Mutations in a minibinder against a HipA-like protein

The target was a HipA-like C-terminal domain-containing protein.

Target sequence: MPLVKFTSANLPLGHEEGLCEAVYLSLAERAGLQPPRWQLLPAPEASGARAWLAVERFDRVWRPEDVPGCIHLHSACGLLDADFRAPSLDYEDLIKASGQLCRGVNAAQLQFLRAVFNLFAVNQDDHSKNWAFLQSDGGDWQPAPFYDVTFSPGRFGEHSTAYAGFGKNPPLKAMQKLAAEAGFASWEQARQGIDRVLNALADFSATAKALGVSAETTRLIQQQLDQAYQQNIK

Starting binder sequence: SPWDAEMERLIENYERAARRDGGLGPESVRALVELARLVIKYNSEKAYDKIFDRLNAEGDPRATEAFVLFVVRLAKQ

Computed backbone of the complex, before any changes:
């Protein structure tokens, strides 16, 4: 059963939040980041929204409908306070865990490129609770679909998940560290992946217009994407 | 290998703790940390793989995920 997302005038994007998330899911798909399947549904006129977003669920074949992913780390670390810090997870942790759990560099590289997408797309509400993994019947692990991908500027420009210790505008060396931990053979190889993400994001305004996002909201978001592009590594 | 006997003892401790906790709980989580510490102590990819495969076969994916996260976090130290 798809998850239907409702909107309100009090959210950052108002009643266009579903349309904007659909744009972001489209761009993530073009970037090869494996978002879930989605569709836009007509919204009732009384709701004030033009459309509601439905996103295909990906956890029904696995387990109880609990939030998958990092919830185990929070519980586990609470039981072991003497030996571990209570963790605020970092993209470094996500990337390393993805490689180890999924037993391959492809998963780690995917998670690195998703972190790059969040950085340049101003998806700063990127909580570690949204990190999730799926296990097949044969016992193999893979990252869950890239969900909750939308324009979500954080307080003071800070991401909810840090980039090798940086909450915003990570320096080149931090991104190079993350890329090396993701198992890219070189920074040049990682940059090719980054370029694919940036090329997809360059289509934001055209995609937003095609999906019916207002010109005002399109300009608002595009300005923030332009600032992220100017402020971060290339 | 020098870690085989210790690994088997720690796996038995985990299995016992998990039965007592009814799955993942205070004692079984402590046992998973000890397994991760063994991996770090011997710096052994073989020990990691064996523990991973044993946990993964038991059918509680949370135990496997937790073990991996503990290894990742301990390795940062």
């Amino acid at each position: 059963m798809p998850l239907v997302k409702f909107t309100s005038a009090n959210l950052p994007l108002g009643h266009e939040e579903g349309l904007c998330e659909a744009v972001y899911l489209s761009l993530a798909e073009r970037a090869g980041l494996q978002p879930p399947r989605w569709q836009l549904l007509p919204a009732p006129e009384a709701s004030g929204a033009r459309a509601w977003l439905a996103v295909e669920r990906f956890d029904r074949v696995w387990r109880p409908e609990d939030v998958p992913g990092c919830i185990h780390l929070h519980s586990a670390c609470g039981l072991l306070d003497a030996d571990f810090r209570a963790p605020s997870l970092d993209y470094e942790d996500l990337i390393k865990a993805s490689g180890q759990l999924c037993r391959g560099v492809n998963a780690a590289q995917l998670q690195f490129l998703r972190a790059v997408f969040n950085l340049f797309a101003v998806n700063q509400d990127d909580h570690s609770k949204n990190w999730a993994f799926l296990q097949s019947d044969g016992g193999d692990w893979q990252p869950a679909p890239f969900y909750d991908v939308t324009f979500s500027p954080g307080r003071f420009g800070e991401h909810s998940t840090a980039y090798a210790g940086f909450g915003k505008n990570p320096p080149l060396k931090a991104m190079q560290k993350l890329a090396a931990e993701a198992g890219f053979a070189s920074w040049e190889q990682a940059r090719q992946g980054i370029d694919r993400v940036l090329n997809a994001l360059a289509d934001f305004s055209a995609t937003a217009k095609a999906l019916g996002v207002s010109a005002e909201t399109t300009r608002l978001i595009q300005q923030q994407l332009d600032q992220a592009y100017q402020q971060n590594i290339k | 290998s020098p870690w085989d006997a210790e690994m088997e003892r720690l796996i038995e401790n985990y299995e016992r703790a998990a039965r007592r906790d009814g799955g993942l709980g205070p004692e079984s989580v402590r046992a998973l940390v000890e397994l991760a510490r063994l991996v770090i102590k011997y710096n052994s990819e073989k020990a990691y793989d064996k523990i991973f495969d044993r946990l993964n076969a038991e059918g509680d994916p949370r135990a496997t995920e937790a073990f991996v996260l503990f290894v990742v976090r301990l390795a940062k130290q």

All structures and binding effects described here were computed, and only experiments could confirm them.

After Val72→Phe in helix 4, the binder was predicted to bind far more loosely. The valine had rested against Lys96 and Ala97 on a target helix, whereas the mutant could not be placed reliably on the target. A phenyl ring may have been too bulky where the two helices met. The starting design remained the template, the best design so far and the basis for the next mutant.

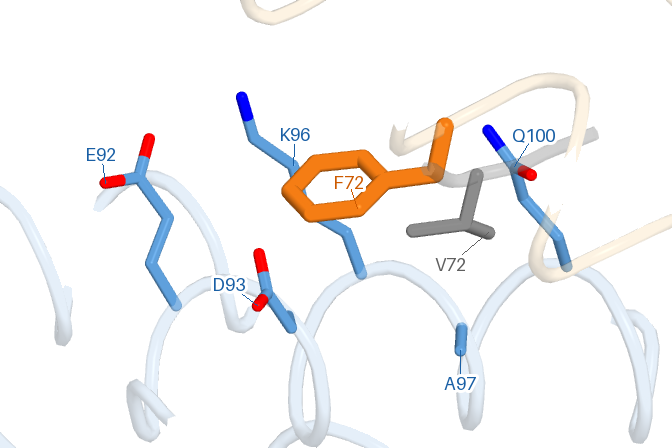
Binder Val72→Phe, with the old side chain in gray, the new one in orange and target residues, including Lys96 and Ala97, in blue. Dashes in these pictures mark polar contacts in a single prediction; the description keeps to bonds found in a majority of the models.

With Phe52→Met in binder helix 3, the complex was expected to form much less readily. The phenylalanine had lain against target Leu101 and Arg103, and no dependable arrangement of the complex emerged with methionine. Both side chains are hydrophobic, so the loss of a flat, rigid ring was a plausible cause. The template kept Phe52.

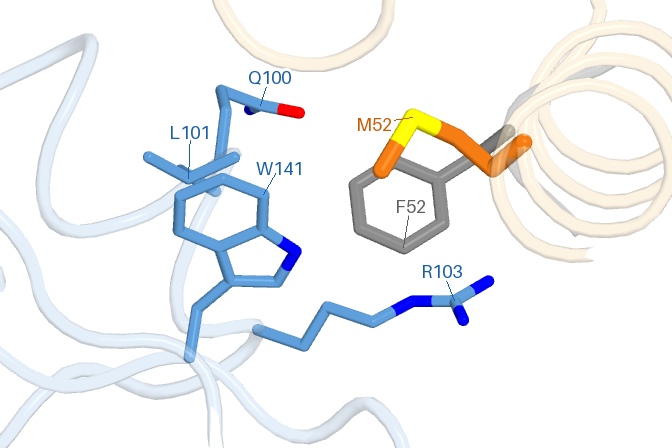
Binder Phe52→Met, overlaid on the template's pose, with target Leu101, Arg103 and Trp141.

The prediction was that Tyr48→Arg in binder helix 3 strengthened binding. The tyrosine had hydrogen-bonded to the backbone of target Gln100, while the arginine leaned against that residue without the bond. Binder Val29 also lost its contact with target Leu80, so the contacts did not explain the gain. This mutant became the template.

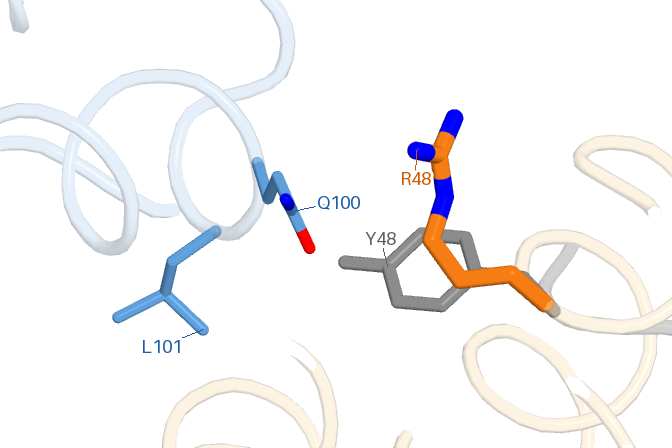
Binder Tyr48→Arg beside target Gln100 and Leu101.

After Lys76→Tyr in helix 4, the binder was expected to hold the target more loosely. The lysine had formed a salt bridge with target Asp93. Tyrosine hydrogen-bonded to that aspartate and touched both it and target Glu92, and contacts appeared elsewhere with target Ile71, Leu73 and Pro87. These apparently did not make up for removing a positive charge from beside two acidic residues. Lys76 stayed.

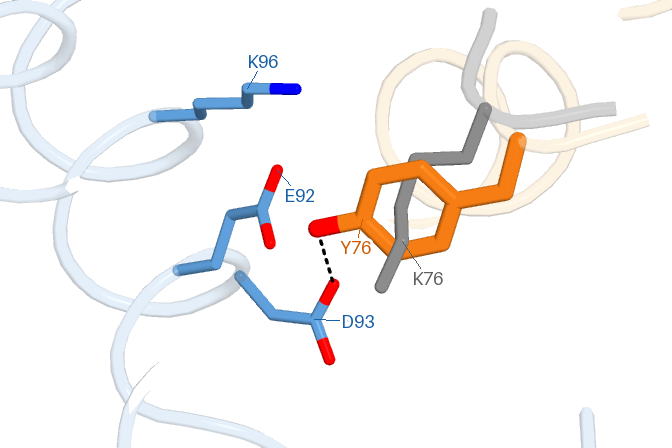
Binder Lys76→Tyr with target Glu92, Asp93 and Lys96.

With Arg37→Gln in binder helix 2, the complex was predicted to form about as readily as before. The arginine had made a salt bridge with target Asp83 in the starting design, but in the current template it only grazed target Phe84. Glutamine made no lasting contact, and there was probably little left to lose here. The mutation was not carried forward.

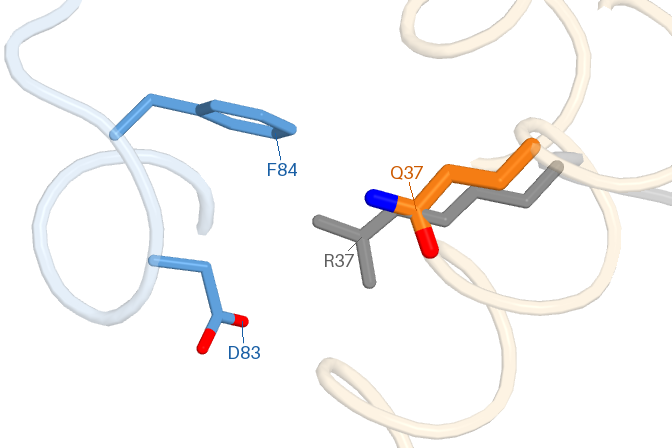
Binder Arg37→Gln with target Asp83 and Phe84.

The computed estimate was that Glu65→Arg in binder helix 4 weakened binding. The glutamate had touched target Ile71 and hydrogen-bonded to its backbone. Arginine still touched Ile71 and also reached target Trp141, but the hydrogen bond was gone. Losing that bond while keeping a charged group among hydrophobic residues may have been a poor trade. The template was unchanged.

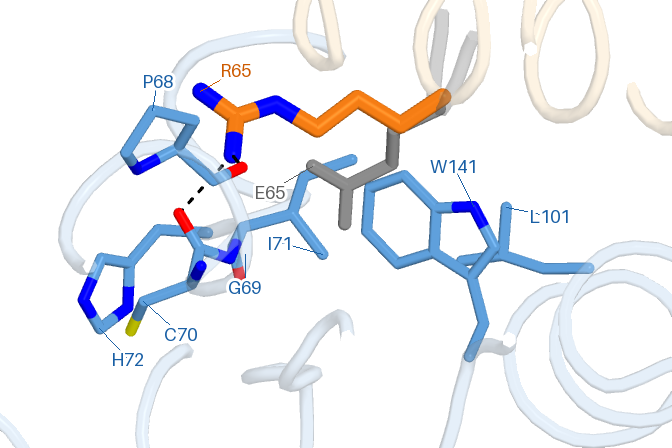
Binder Glu65→Arg with target Ile71, Leu101 and Trp141.

After Glu65→Pro, the binder was modelled as binding far more loosely. The glutamate's contacts with target Ile71 could not be compared with new ones, because the mutant's position on the target was uncertain. Proline lacks the amide hydrogen that a helix uses for its backbone bonds, so it may have distorted helix 4. The mutation was dropped.

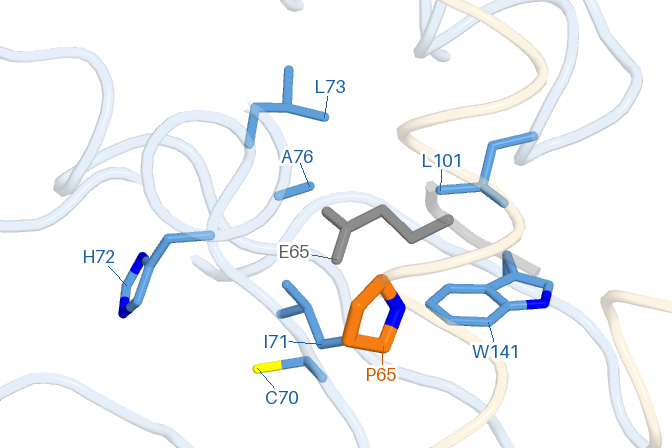
Binder Glu65→Pro, overlaid on the template's pose, with target Ile71, Leu73 and Trp141.

With Thr64→Ser in binder helix 4, the complex was predicted to form far less readily. The threonine had sat against Trp141 on a target strand, and the serine mutant gave no trustworthy bound structure. Serine keeps the hydroxyl but lacks the methyl group, which suggested that this small nonpolar piece mattered for the fit against the tryptophan. Thr64 was retained.

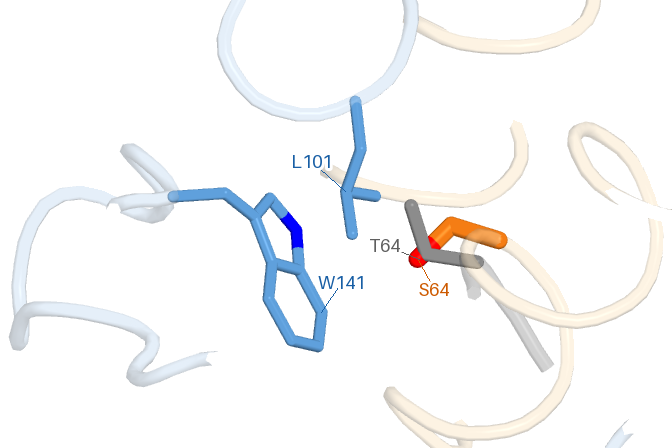
Binder Thr64→Ser with target Leu101 and Trp141.

The prediction for binder Phe52→Leu was weaker binding. Phenylalanine had touched both Leu101 and Arg103 of the target, while leucine kept only the Arg103 contact. Together with the methionine result, this suggested that hydrophobicity alone was not enough and that an aromatic ring spanned the two residues better. The template again kept Phe52.

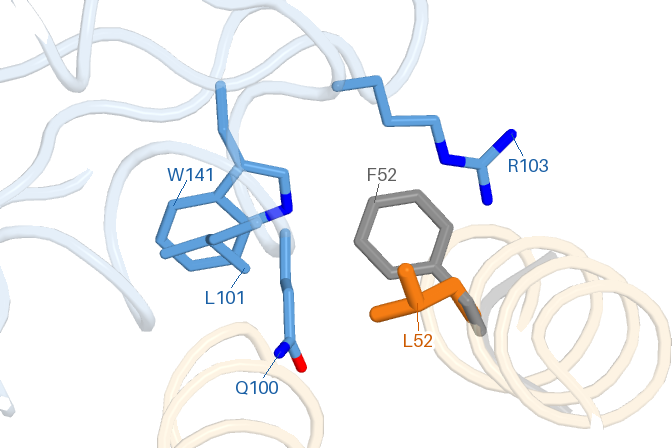
Binder Phe52→Leu with target Leu101, Arg103 and Trp141.

After Phe52→Tyr, the binder was predicted to bind more tightly. Tyrosine preserved the ring's contacts with target Leu101 and Arg103 and added a hydrogen bond to the Leu101 backbone. The gain probably came from the hydroxyl finding a polar partner while the ring kept its fit. This mutant, carrying Arg48 and Tyr52, became the template.

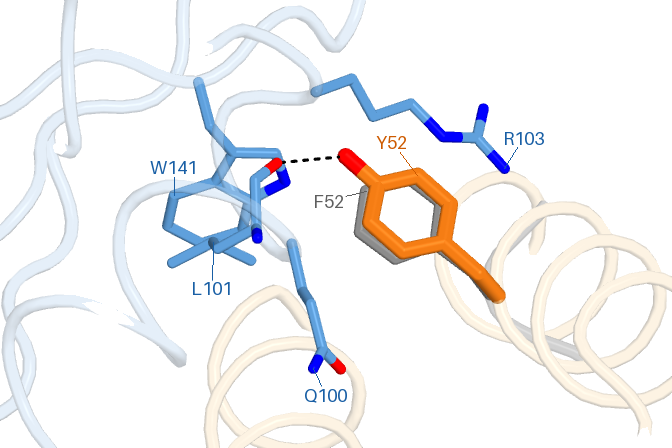
Binder Phe52→Tyr with target Gln100, Leu101 and Arg103.

With Val29→Ile in binder helix 2, the complex was expected to form about as readily as the template's. The valine had only brushed target Leu79 and Asp83, and isoleucine, one carbon larger, made fuller contact with Leu79. That contact seemed too peripheral to matter, and Val29 stayed.

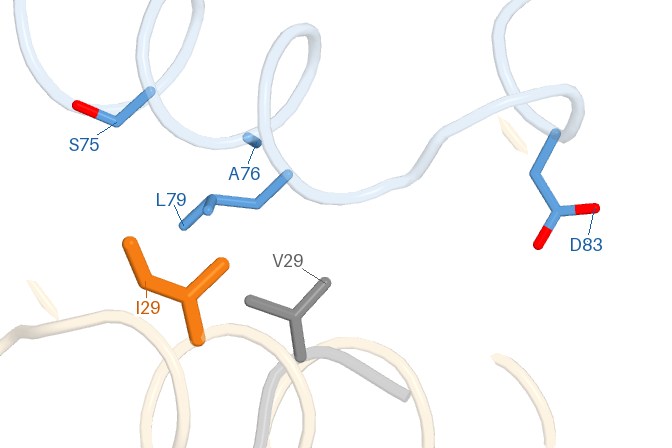
Binder Val29→Ile with target Leu79 and Asp83.

The computed estimate was that Val72→Ile in the binder weakened binding. In this template the valine touched target Asp93, Lys96 and Ala97. Isoleucine kept the latter two but exchanged Asp93 for target Gln100, while binder Val68 lost its own contact with Gln100. As with phenylalanine, extra bulk seemed to disturb the fit between the helices. The mutation was set aside.

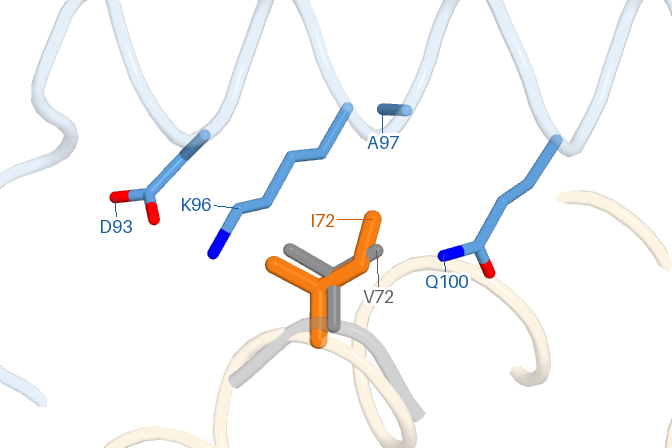
Binder Val72→Ile with target Asp93, Lys96, Ala97 and Gln100.

After Glu65→Met, the binder was expected to bind more tightly. In the current template the glutamate lay against target Leu101, without its earlier bond to target Ile71. Methionine kept the Leu101 contact and also reached target Ala76, Phe133 and Trp141. A flexible, uncharged side chain plausibly suited this hydrophobic pocket better than glutamate or arginine, and unlike proline it sits comfortably in a helix. Met65 joined Arg48 and Tyr52 in the template.

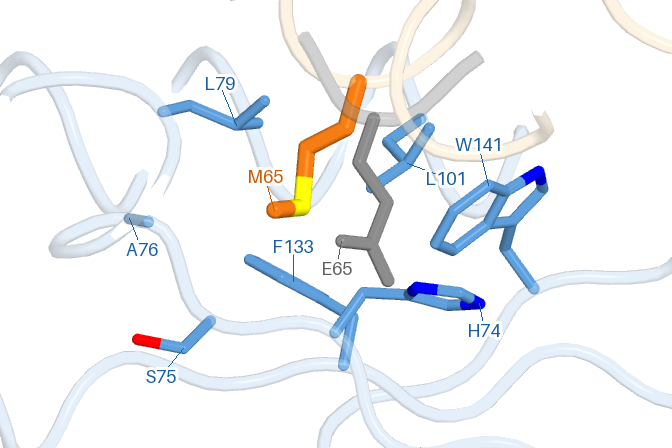
Binder Glu65→Met with target Ala76, Leu101, Phe133 and Trp141.

With Val72→Asp in the binder, the complex was predicted to form less readily. Where valine had fitted against target Asp93, Lys96 and Ala97, aspartate kept the Lys96 contact, lost Ala97 and brought its negative charge close to Asp93. Binder Arg73 also stopped resting against Asp93, although binder Arg48 gained a hydrogen bond to target Gln100. Repulsion and lost nonpolar contact probably outweighed that bond. Val72 was kept.

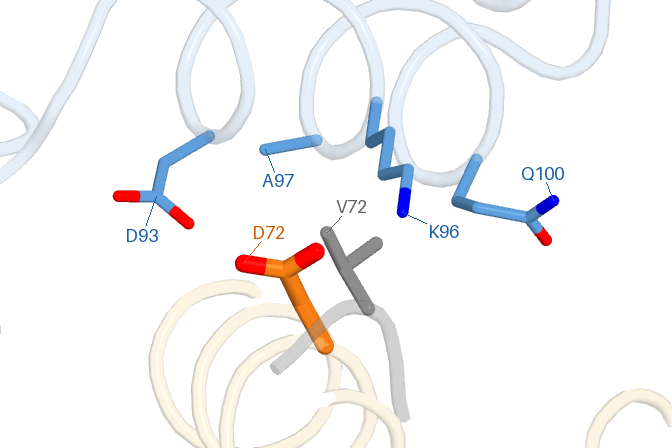
Binder Val72→Asp with target Asp93, Lys96 and Ala97.

The prediction was that Phe70→Met in binder helix 4 left binding essentially unchanged. The phenylalanine had no persistent target contact in this template. Methionine reached target Leu80 and Phe84, but binder Arg73 lost its close fit against target Asp93, and the two effects may have cancelled. The mutation was not adopted.

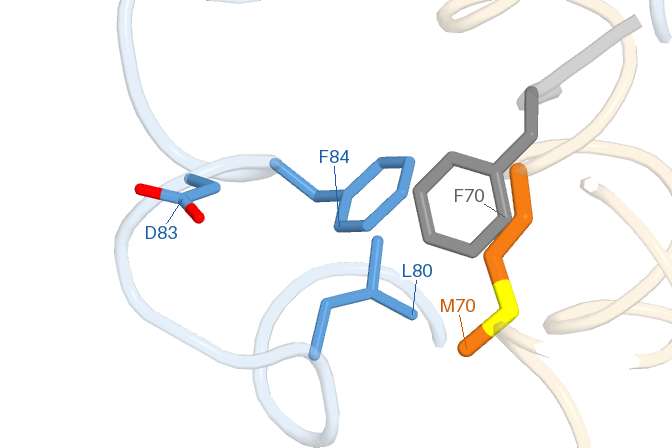
Binder Phe70→Met with target Leu80, Asp83 and Phe84.

The best design overall was Tyr48→Arg + Phe52→Tyr + Glu65→Met. It was predicted to bind far better than the starting design, and its interface was modelled with confidence.

Final binder sequence: SPWDAEMERLIENYERAARRDGGLGPESVRALVELARLVIKYNSEKARDKIYDRLNAEGDPRATMAFVLFVVRLAKQ

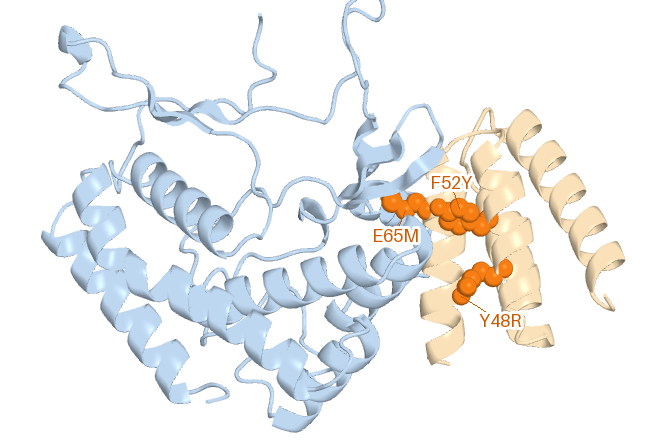
The whole final complex, with the target in pale blue, the binder in pale orange and the side chains that differ from the start as orange spheres.

The predictions favored an interface carried by binder helices 3 and 4, with nonpolar contact around target Leu101 and Trp141. Methionine was the best residue tried at binder position 65, reaching both of these along with target Ala76 and Phe133. Position 64 preferred threonine to serine against Trp141. Position 52 called for an aromatic ring, preferably a tyrosine able to bond to the Leu101 backbone, and position 72 for a compact valine against target Lys96 and Ala97. Arginine was favored over tyrosine at position 48, for unclear reasons.

Around this center the favored design matched the target's charges, with binder Arg73 and Lys76 meeting target Asp93, and binder Asp49 and Asp53 meeting target Arg103. Binder Asn56 hydrogen-bonded to target Gln135, Gly139 and Trp141, while binder Pro61 and Val68 added nonpolar contact. Of these binder residues only Lys76 was varied, so the case for the others rested on the modelled structure alone.

The predictions argued against extra bulk or negative charge at binder position 72, charge or proline at 65, and removing the ring at 52, the methyl at 64 or the positive charge at 76. The mutations tried at 29, 37 and 70, near target Leu79 to Phe84, brought no predicted benefit even when they added contact.